# Stepwise mutation of a nanobody against a GIY-YIG domain protein

The starting design is a 119-residue nanobody that sits against a helix of its target, a GIY-YIG domain-containing protein from Hyphomicrobiales. Nothing was tested in the laboratory: all structures and effects on binding are model predictions. Numbering is sequential along each chain and follows no antibody scheme.

Starting design: QVQLVESGGGLVQAGGSLRLSCAASGITLSNYIVGWYRQAPGKERELVAGIQSGSSNTYYADSVKGRFTISRDNAKNTVYLQMNSLKPEDTAVYYCAAFLRGRSGGQYWGQGTQVTVSS

Target: MTKQKRPYDSRVYGPLKGLDYTSEFPFSVWQDNHLRISIGGWLSHNPPALELATLALEELTRRRSELEAEMKFADYGLQPIGWLAKARKAVRDLADKMPASTKGRGRVYVVLRDGYTSQNDIYGAYVGSTVKPIEKRYLEHRKGPRGARGLKTYGIEILYSLNAGLNPVAGNKTELRTRETRLHEALAPVIPKVTGDVAF

Predicted complex (target, then binder):
């Protein structure tokens, strides 16, 4: 029986309270069993919370304790975000060069997406910017007529670790677009398919 | 044409032992993560033990640690579950599953073998 790709719910979970998304090892203080239980819960969500599950899996992998969690991914028919660690490094390097401002309403963001059927890779990403709360802009992509093509059907979740240290963006629209472009450029070599807003 | 075939199940008294085998054809099991799962009537299927592809790294559920041992024989393309000190709560259908790391939809399941532990 072939697996069918289903549209994901538009639900937004927000960032996990207390997690430092800028850290190389955000789950370093969590116990193995807590990580494993949490992965099971996160994979059962709709949409699945793949960023959190992948970060937790990476911590278990660092500890050489990942086997059960890998088998949970397979049991749900889901894959971890294979490029997440490299993408997070690229964002940390960018943030060192272009640190967040102390003020401003501009935000850059990254949406995990599915649907690259002509590619060998499981997931791609969409890079955008907004002066709205990122979660509100994501819901526009999922529900409203002003969303980017493809995100209504294939959008999965916001990747909070891929904008960590880059927000807010001070200044004008030009600075926001510059940061968005630099984020896109930083991610393109490490994520198989990166899309974004088209400039007019 | 991939097939996983479990064997070695049966009826055993509490405190006894059984060895389950999962023999594969159509794939090379050493390239796969292999797990033993069990499902008792009316319960959800649960992971019991697992063995990593290409290494001796293993996992055991807390309920079986110290009693069960998973192992791999690459020459026979077979994975085993040695079950010692069996308890009535170990009664279930035991399934072998194999999946390839990093691939979507790359998992195979056996048909299962019944293990019944009497008191």
């Amino acid at each position: 029986m072939t697996k069918q790709k289903r549209p994901y719910d538009s639900r937004v979970y927000g960032p996990l309270k207390g997690l430092d998304y800028t850290s190389e090892f955000p789950f370093s203080v969590w116990q193995d069993n807590h990580l494993r239980i949490s992965i099971g819960g996160w994979l059962s969500h709709n949409p699945p919370a793949l960023e959190l599950a992948t970060l937790a899996l990476e911590e278990l992998t660092r500890r050489r304790s990942e086997l059960e969690a890998e088998m949970k991914f397979a049991d749900y028919g889901l894959q971890p975000i294979g490029w997440l660690a490299k993408a997070r490094k690229a964002v940390r390097d960018l943030a060192d060069k272009m640190p967040a401002s102390t003020k401003g309403r501009g935000r850059v963001y990254v949406v995990l997406r599915d649907g690259y059927t002509s590619q060998n890779d499981i997931y791609g990403a969409y890079v955008g910017s907004t002066v709205k709360p990122i979660e509100k802009r994501y819901l526009e992509h999922r529900k409203g007529p002003r969303g980017a093509r493809g995100l209504k059907t294939y959008g999965i979740e916001i990747l909070y670790s891929l904008n960590a240290g880059l927000n807010p963006v001070a200044g004008n629209k030009t600075e926001l677009r510059t940061r968005e472009t630099r984020l896109h450029e930083a991610l393109a070599p490490v994520i198989p398919k990166v899309t974004g807003d088209v400039a007019f | 044409q991939v097939q996983l075939v479990e064997s070695g199940g049966g009826l055993v008294q509490a405190g006894g032992s059984l060895r389950l085998s999962c023999a594969a054809s159509g794939i090379t099991l050493s390239n796969y993560i292999v797990g033993w799962y069990r499902q008792a009537p009316g319960k959800e299927r649960e992971l019991v033990a697992g063995i990593q592809s290409g290494s001796s790294n293993t996992y055991y559920a807390d309920s079986v640690k110290g009693r069960f041992t998973i192992s791999r024989d690459n020459a026979k393309n077979t994975v085993y579950l040695q079950m010692n000190s069996l308890k009535p709560e170990d009664t279930a259908v035991y399934y072998c599953a194999a999946f390839l790391r990093g691939r979507s939809g790359g998992q195979y399941w056996g048909q299962g073998t019944q293990v019944t532990v009497s008191s």

Binder Ile33, Leu47, Tyr59 and Phe99 together cover target Leu67, Glu68, Glu70, Met71 and Ala74. Target Glu66 and Glu70 form hydrogen bonds with binder Gln52 and salt bridges with binder Arg101, while binder Ser104 rests on target Ile122.

Step 1. Thr58→Ile + Tyr59→Lys + Gly102→Gln alters two loops. In CDR2, Thr58 grazes target Leu67 and Tyr59 lies against target Leu67 and Glu68; Gly102 in CDR3 has no stable contact. Predicted affinity falls, and the variant cannot be placed reliably. Loss of the aromatic ring may contribute, but the mutations cannot be separated.

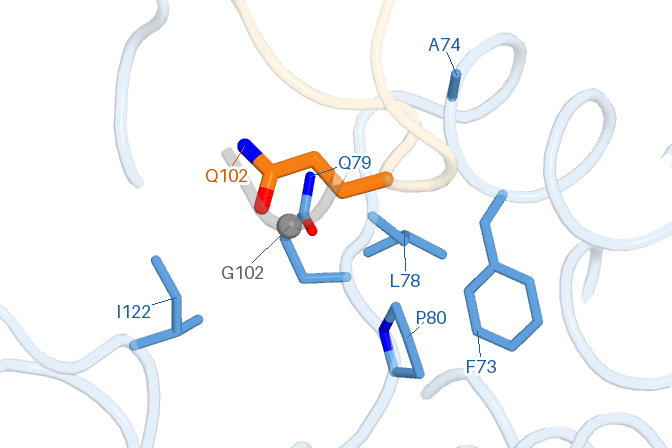
Gly102→Gln overlaid on the earlier pose near target Phe73, Gln79 and Pro80, with the old residue gray, the new one orange and target residues blue. Each close-up shows one of several predicted models, with close polar atoms joined by dashes; the text counts only contacts that most of the models share.

Step 2. Gly35→Pro + Tyr59→Asp replaces a CDR1 glycine that brushes target Met71 and the tyrosine over target Leu67 and Glu68. The pair is predicted to be damaging, and no dependable pose emerges. Aspartate could repel target Glu68, and proline could distort the binder's backbone.

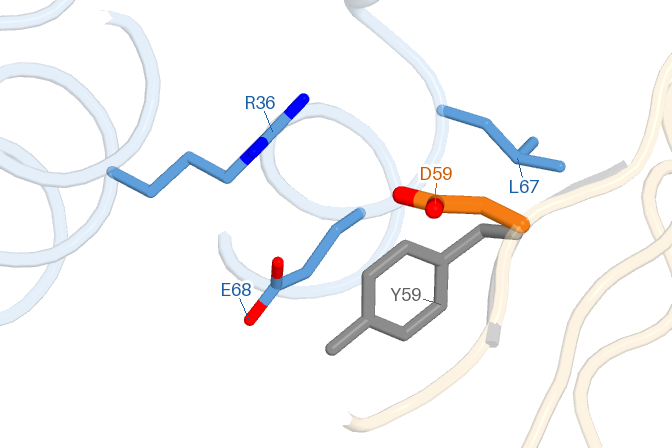
Tyr59→Asp overlaid on the earlier pose, with target Arg36, Leu67 and Glu68.

Step 3. Gly50→Ile + Gly102→His + Gln107→Asn changes lightly engaged residues. Gly50 in CDR2 skims target Leu67 and Met71, Gln107 in CDR3 just reaches target Ala74, and Gly102 has no regular partner. Predicted binding is weaker. With no reliable pose, contacts cannot explain the loss.

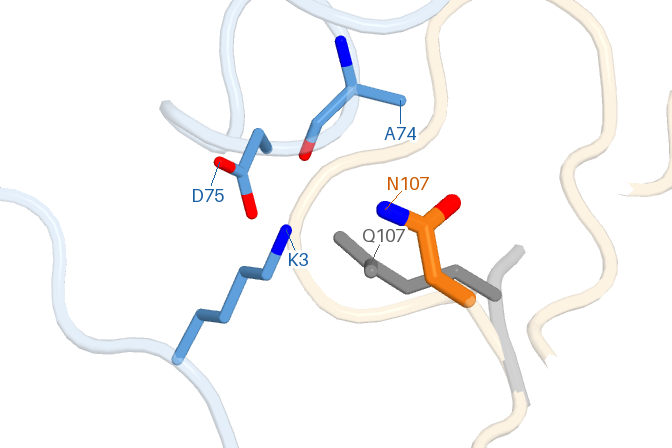
Gln107→Asn overlaid on the earlier pose, with target Lys3, Ala74 and Asp75.

Step 4. Asn57→Arg + Gly105→Trp enlarges a CDR2 residue that grazes target Arg64 and Leu67 and a CDR3 residue with no lasting contact. Predicted affinity rises sharply, and this becomes the working design. In a shifted pose, Trp105 lies against target Phe73, Ala74, Gly77 and Gln79 and hydrogen-bonds to the backbone of target Leu78. Arg57 forms a salt bridge with target Glu66 and bonds to the backbone of target Arg64, despite their like charges. Binder Arg101 loses its bridge to target Glu66 and gains packing against Pro80. Both the buried indole and the new charge pair plausibly help.

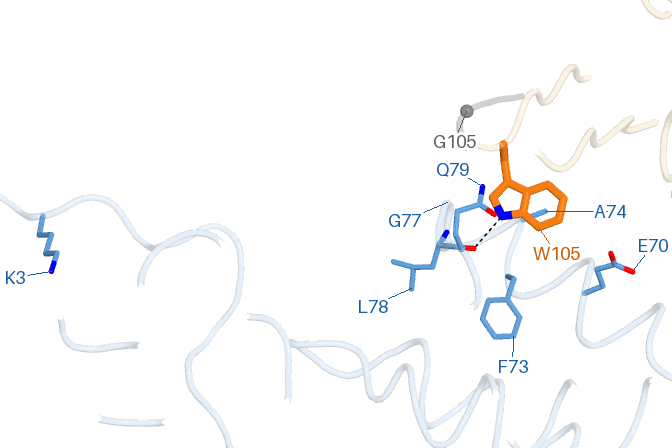
Gly105→Trp with target Phe73, Ala74, Gly77, Leu78 and Gln79.

Step 5. Gly35→Ser + Arg103→Asn changes the glycine beside target Met71 and a CDR3 arginine in loose contact with target Gln79 and Ser118 through Ile122. The pair is predicted to destabilize the complex severely, and no clear pose remains. Position 35 may have little room, which would also fit step 2, although neither step isolates it.

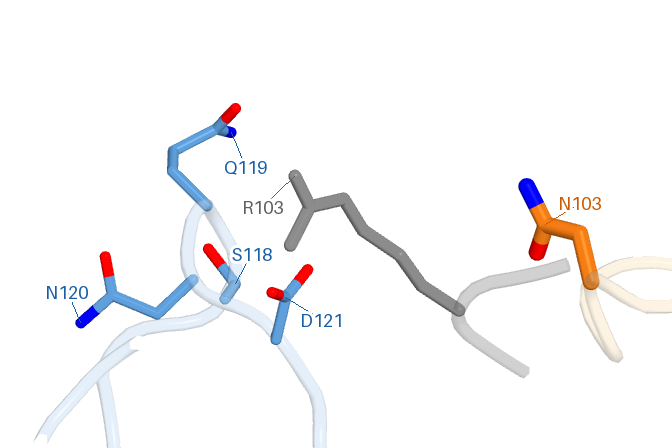
Arg103→Asn overlaid on the earlier pose, with target Ser118, Gln119, Asn120 and Asp121.

Step 6. Arg57→Glu + Gly102→Ser reverses the charge facing target Arg64 and Glu66 and replaces a glycine whose backbone now bonds to target Gln79. Predicted binding is much weaker. The pose shifts, Glu57 only rests on target Leu67, Ser102 holds no steady contact, and binder Trp105 leaves target Phe73. An acid probably suits Glu66 poorly, while serine may disturb CDR3.

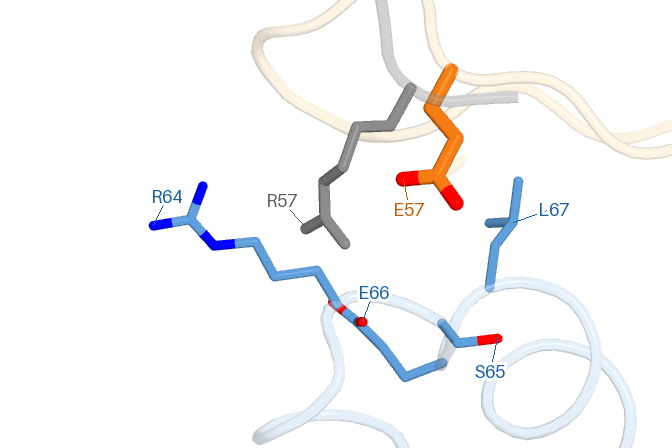
Arg57→Glu with target Arg64, Ser65, Glu66 and Leu67.

Step 7. In Ile33→Val + Arg101→Glu, the original CDR1 isoleucine covers target Leu67, Glu70 and Met71, and the arginine touches target Pro80 and forms a salt bridge with Glu70. Predicted affinity falls steeply, leaving no trustworthy pose. Repulsion from target Glu70 is a likely factor, perhaps compounded by the shorter reach of valine.

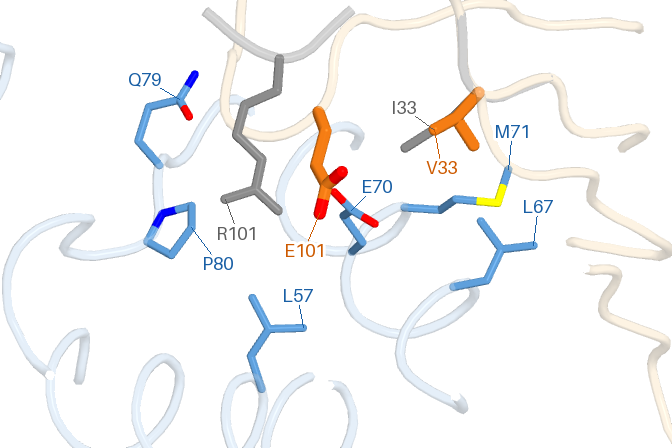
Arg101→Glu + Ile33→Val overlaid on the earlier pose, with target Leu67, Glu70, Met71 and Pro80.

Step 8. Gln107→Leu replaces an amide that hydrogen-bonds to the backbone of target Ala74. The mutation is predicted to be advantageous and joins the working design. Leu107 packs against Ala74, and binder framework residue Tyr37 gains a bond to the backbone of target Met71 and contact with Asp75. Binder Arg45 bonds to the backbone of target Met1, while binder Ile33 loses target Leu67 and Met71. A nonpolar neighbor appears to suit the alanine methyl group, and may let the framework settle closer.

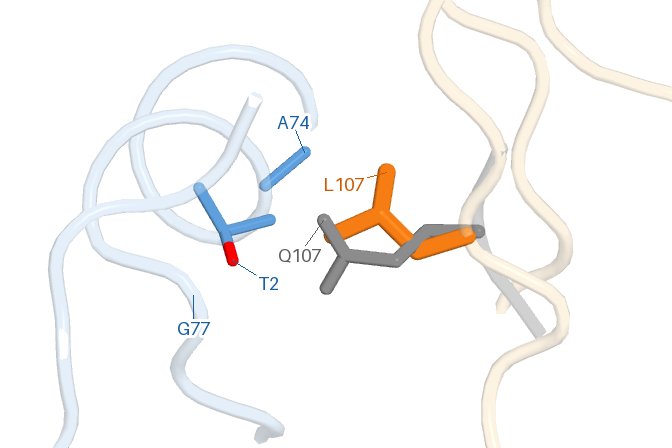
Gln107→Leu with target Thr2, Ala74 and Gly77, the old binder overlaid on the new pose.

Step 9. Thr58→Phe + Ser104→Phe puts rings where threonine brushes target Leu67 and serine shares a backbone-to-backbone hydrogen bond with target Asn120. The pair is predicted to be highly damaging. Phe58 and Phe104 only graze target Leu67 and Gln79, respectively. Binder Arg103 loses its bond to target Asn120, and binder Leu47 leaves target Asp75. Bulk at 104 may reshape CDR3 without adding useful packing.

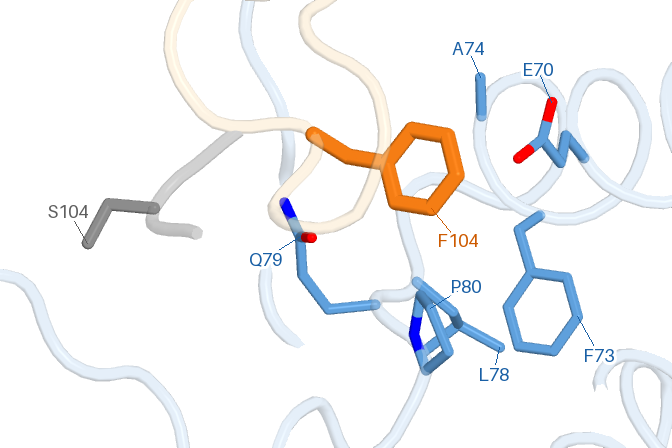
Ser104→Phe with target Phe73, Gln79 and Pro80, the old binder overlaid on the new pose.

Step 10. Ser55→Asp + Phe99→Leu + Arg103→Tyr changes an unengaged CDR2 serine, the CDR3 ring over target Glu70, Met71 and Ala74, and the arginine bonded to target Asn120. Predicted affinity is essentially unchanged, so the mutations are not kept. In a shifted pose, Asp55 forms a salt bridge with target Arg64, Leu99 retains the ring's partners, and Tyr103 finds no stable contact. Binder Ile33 regains packing, but Tyr37 and Arg45 lose their contacts from step 8, so gains and losses may cancel.

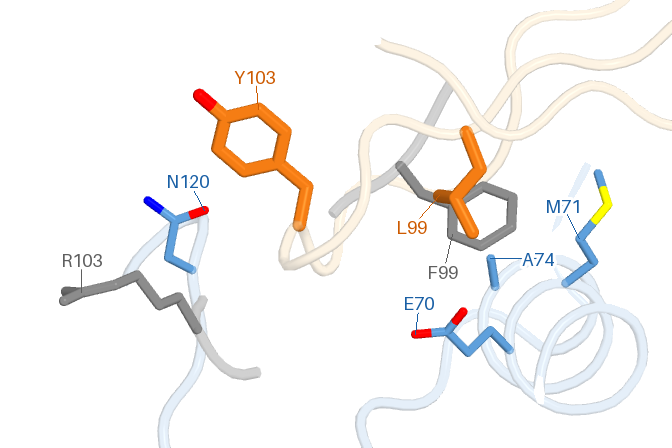
Phe99→Leu + Arg103→Tyr with target Glu70, Met71, Ala74 and Asn120.

Step 11. Tyr32→Arg + Arg101→Thr + Arg103→Tyr spans CDR1 and CDR3. Tyr32 has no regular partner, Arg101 now contacts target Leu57 and Thr61 besides its bridge to Glu70, and Arg103 bonds to target Asn120. Predicted binding is stronger, and all three enter the working design. Arg32 stays unengaged, and Thr101 hydrogen-bonds to target Glu70. Tyr103 lies against target Trp83 and Pro192, bonds to the backbone of Val190, and uses its own backbone to bond to Gln79. Binder Trp105 adds packing against target Gly77 and Leu78, while contacts with target Met1 disappear. Because the same tyrosine finds no partner in step 10, its fit probably depends on its neighbors, perhaps the smaller Thr101.

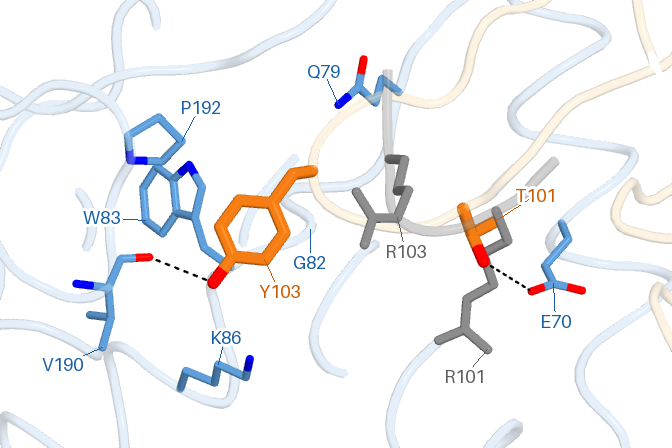
Arg103→Tyr + Arg101→Thr with target Glu70, Gln79, Trp83, Val190 and Pro192.

Step 12. Gln52→Arg adds charge where a CDR2 glutamine bonds to target Glu66 and Glu70 and touches Leu67. It is predicted to be tolerated without clear gain, and Gln52 stays. Arg52 forms salt bridges with both glutamates and keeps the leucine contact. The cost of stripping water from the charges may offset their attraction.

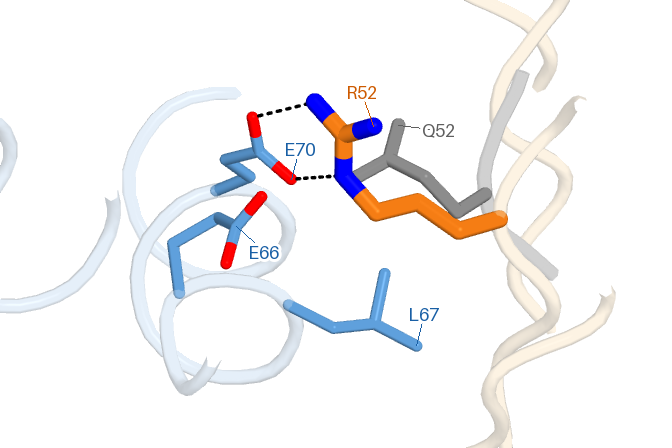
Gln52→Arg with target Glu66, Leu67 and Glu70.

Step 13. Thr58→Ser + Gly102→Lys alters the threonine at the edge of target Leu67 and a glycine now skimming target Gln79, Pro80 and Gly82. A large fall in predicted affinity follows. The pose shifts, Lys102 meets target Thr61, and binder Tyr103 loses its hold on target Gln79 and Trp83. Glycine may permit the turn that positions Tyr103, although it is never mutated alone.

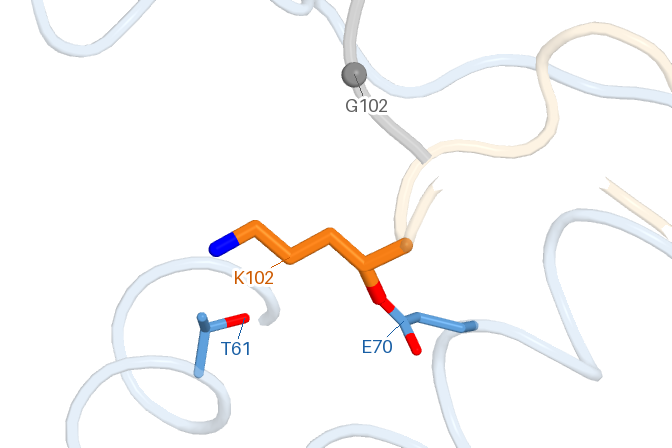
Gly102→Lys with target Thr61 and Glu70, the old binder overlaid on the new pose.

Step 14. Ser104→Tyr enlarges a residue in light contact with target Gln79, Gln119 and Asp121. It is predicted to destabilize the complex greatly. Tyr104 hydrogen-bonds to target Glu70 and Gln79 and packs against Phe73 and Pro80. However, binder Thr101 loses its packing against target Glu70, binder Tyr103 its bond to target Gln79, and binder Leu47 its contact with target Asp75. The ring seems to gain contacts at its neighbors' expense, consistent with step 9.

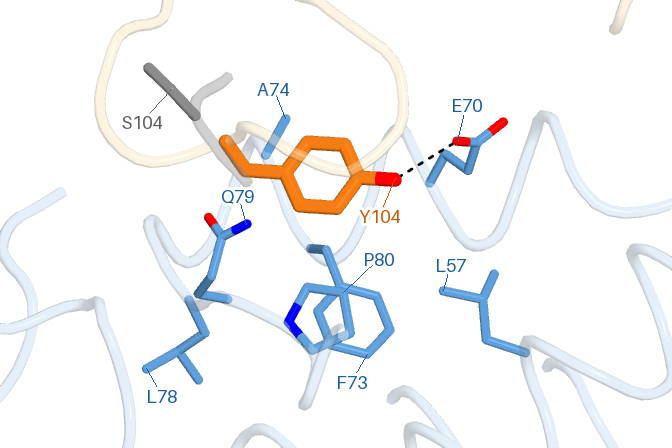
Ser104→Tyr with target Glu70, Phe73, Gln79 and Pro80, the old binder overlaid on the new pose.

Step 15. Gly50→Phe adds a ring where glycine just reaches target Leu67 and Met71. Predicted binding is far weaker, and the binder has no reliable placement. There is probably too little space against the helix, which could also apply to isoleucine in step 3.

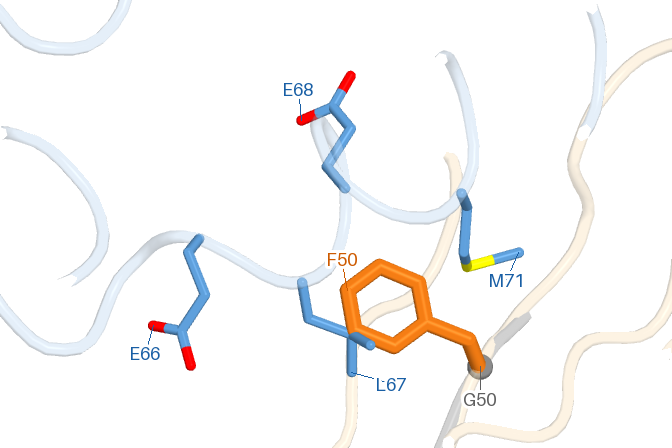
Gly50→Phe overlaid on the earlier pose, with target Glu66, Leu67, Glu68 and Met71.

Step 16. Ile33→Arg + Arg57→His replaces the isoleucine resting on target Glu70 and the arginine engaging target Arg64 and Glu66. The combination is predicted to be severely damaging and yields no settled pose. Histidine, shorter and mostly neutral, would probably lose the salt bridge, and Arg33 may crowd the interface.

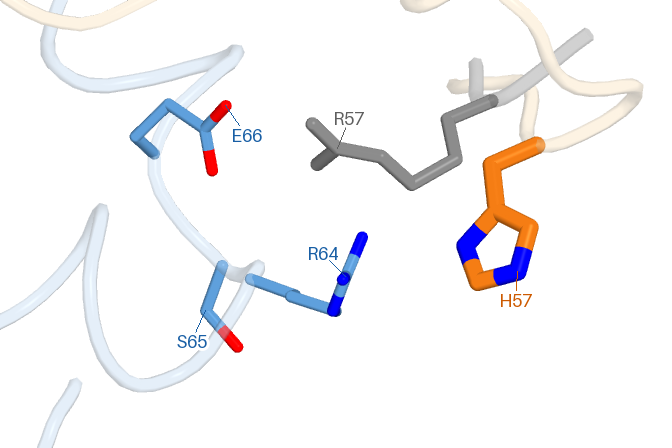
Arg57→His with target Arg64, Ser65 and Glu66.

The best design is that of step 11, with much stronger predicted binding than the start and a confidently modelled interface. It carries Tyr32→Arg + Asn57→Arg + Arg101→Thr + Arg103→Tyr + Gly105→Trp + Gln107→Leu.

Final design: QVQLVESGGGLVQAGGSLRLSCAASGITLSNRIVGWYRQAPGKERELVAGIQSGSSRTYYADSVKGRFTISRDNAKNTVYLQMNSLKPEDTAVYYCAAFLTGYSWGLYWGQGTQVTVSS

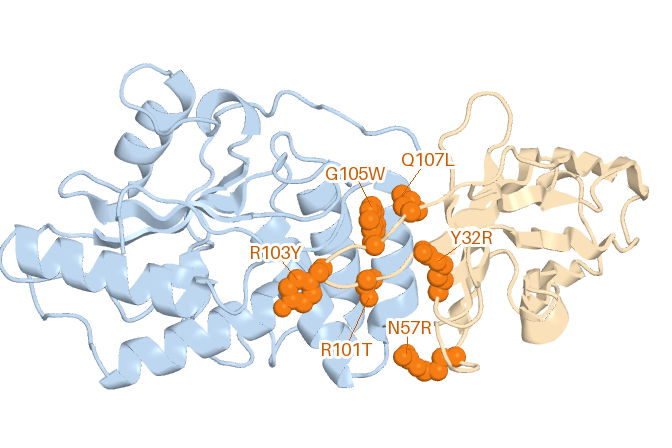
The final complex, with the target pale blue, the binder pale orange and side chains that differ from the start as orange spheres.

Against this target, the predictions favor nonpolar and aromatic cover for the helix from Leu67 to Asp75, supplied by binder Ile33, Tyr37, Leu47, Tyr59, Phe99 and Leu107. The target's acids are best met by hydrogen-bond donors or positive charges: binder Arg57 at Glu66, binder Gln52 at Glu66 and Glu70, binder Thr101 at Glu70, and binder Arg45 at Asp75. Neutral donors appear sufficient at 52 and 101. Large CDR3 aromatics extend the interface, with Trp105 against target Phe73, Ala74 and the following loop, and Tyr103 against target Trp83 and Pro192, though both arrive alongside other mutations.

The predictions disfavor bulky rings at binder positions 50 and 104, even where they add contacts. Less certainly, because the evidence comes from combined mutations, they favor keeping glycine at binder positions 35 and 102 and avoiding acids at 57, 59 and 101, which face the target's glutamates.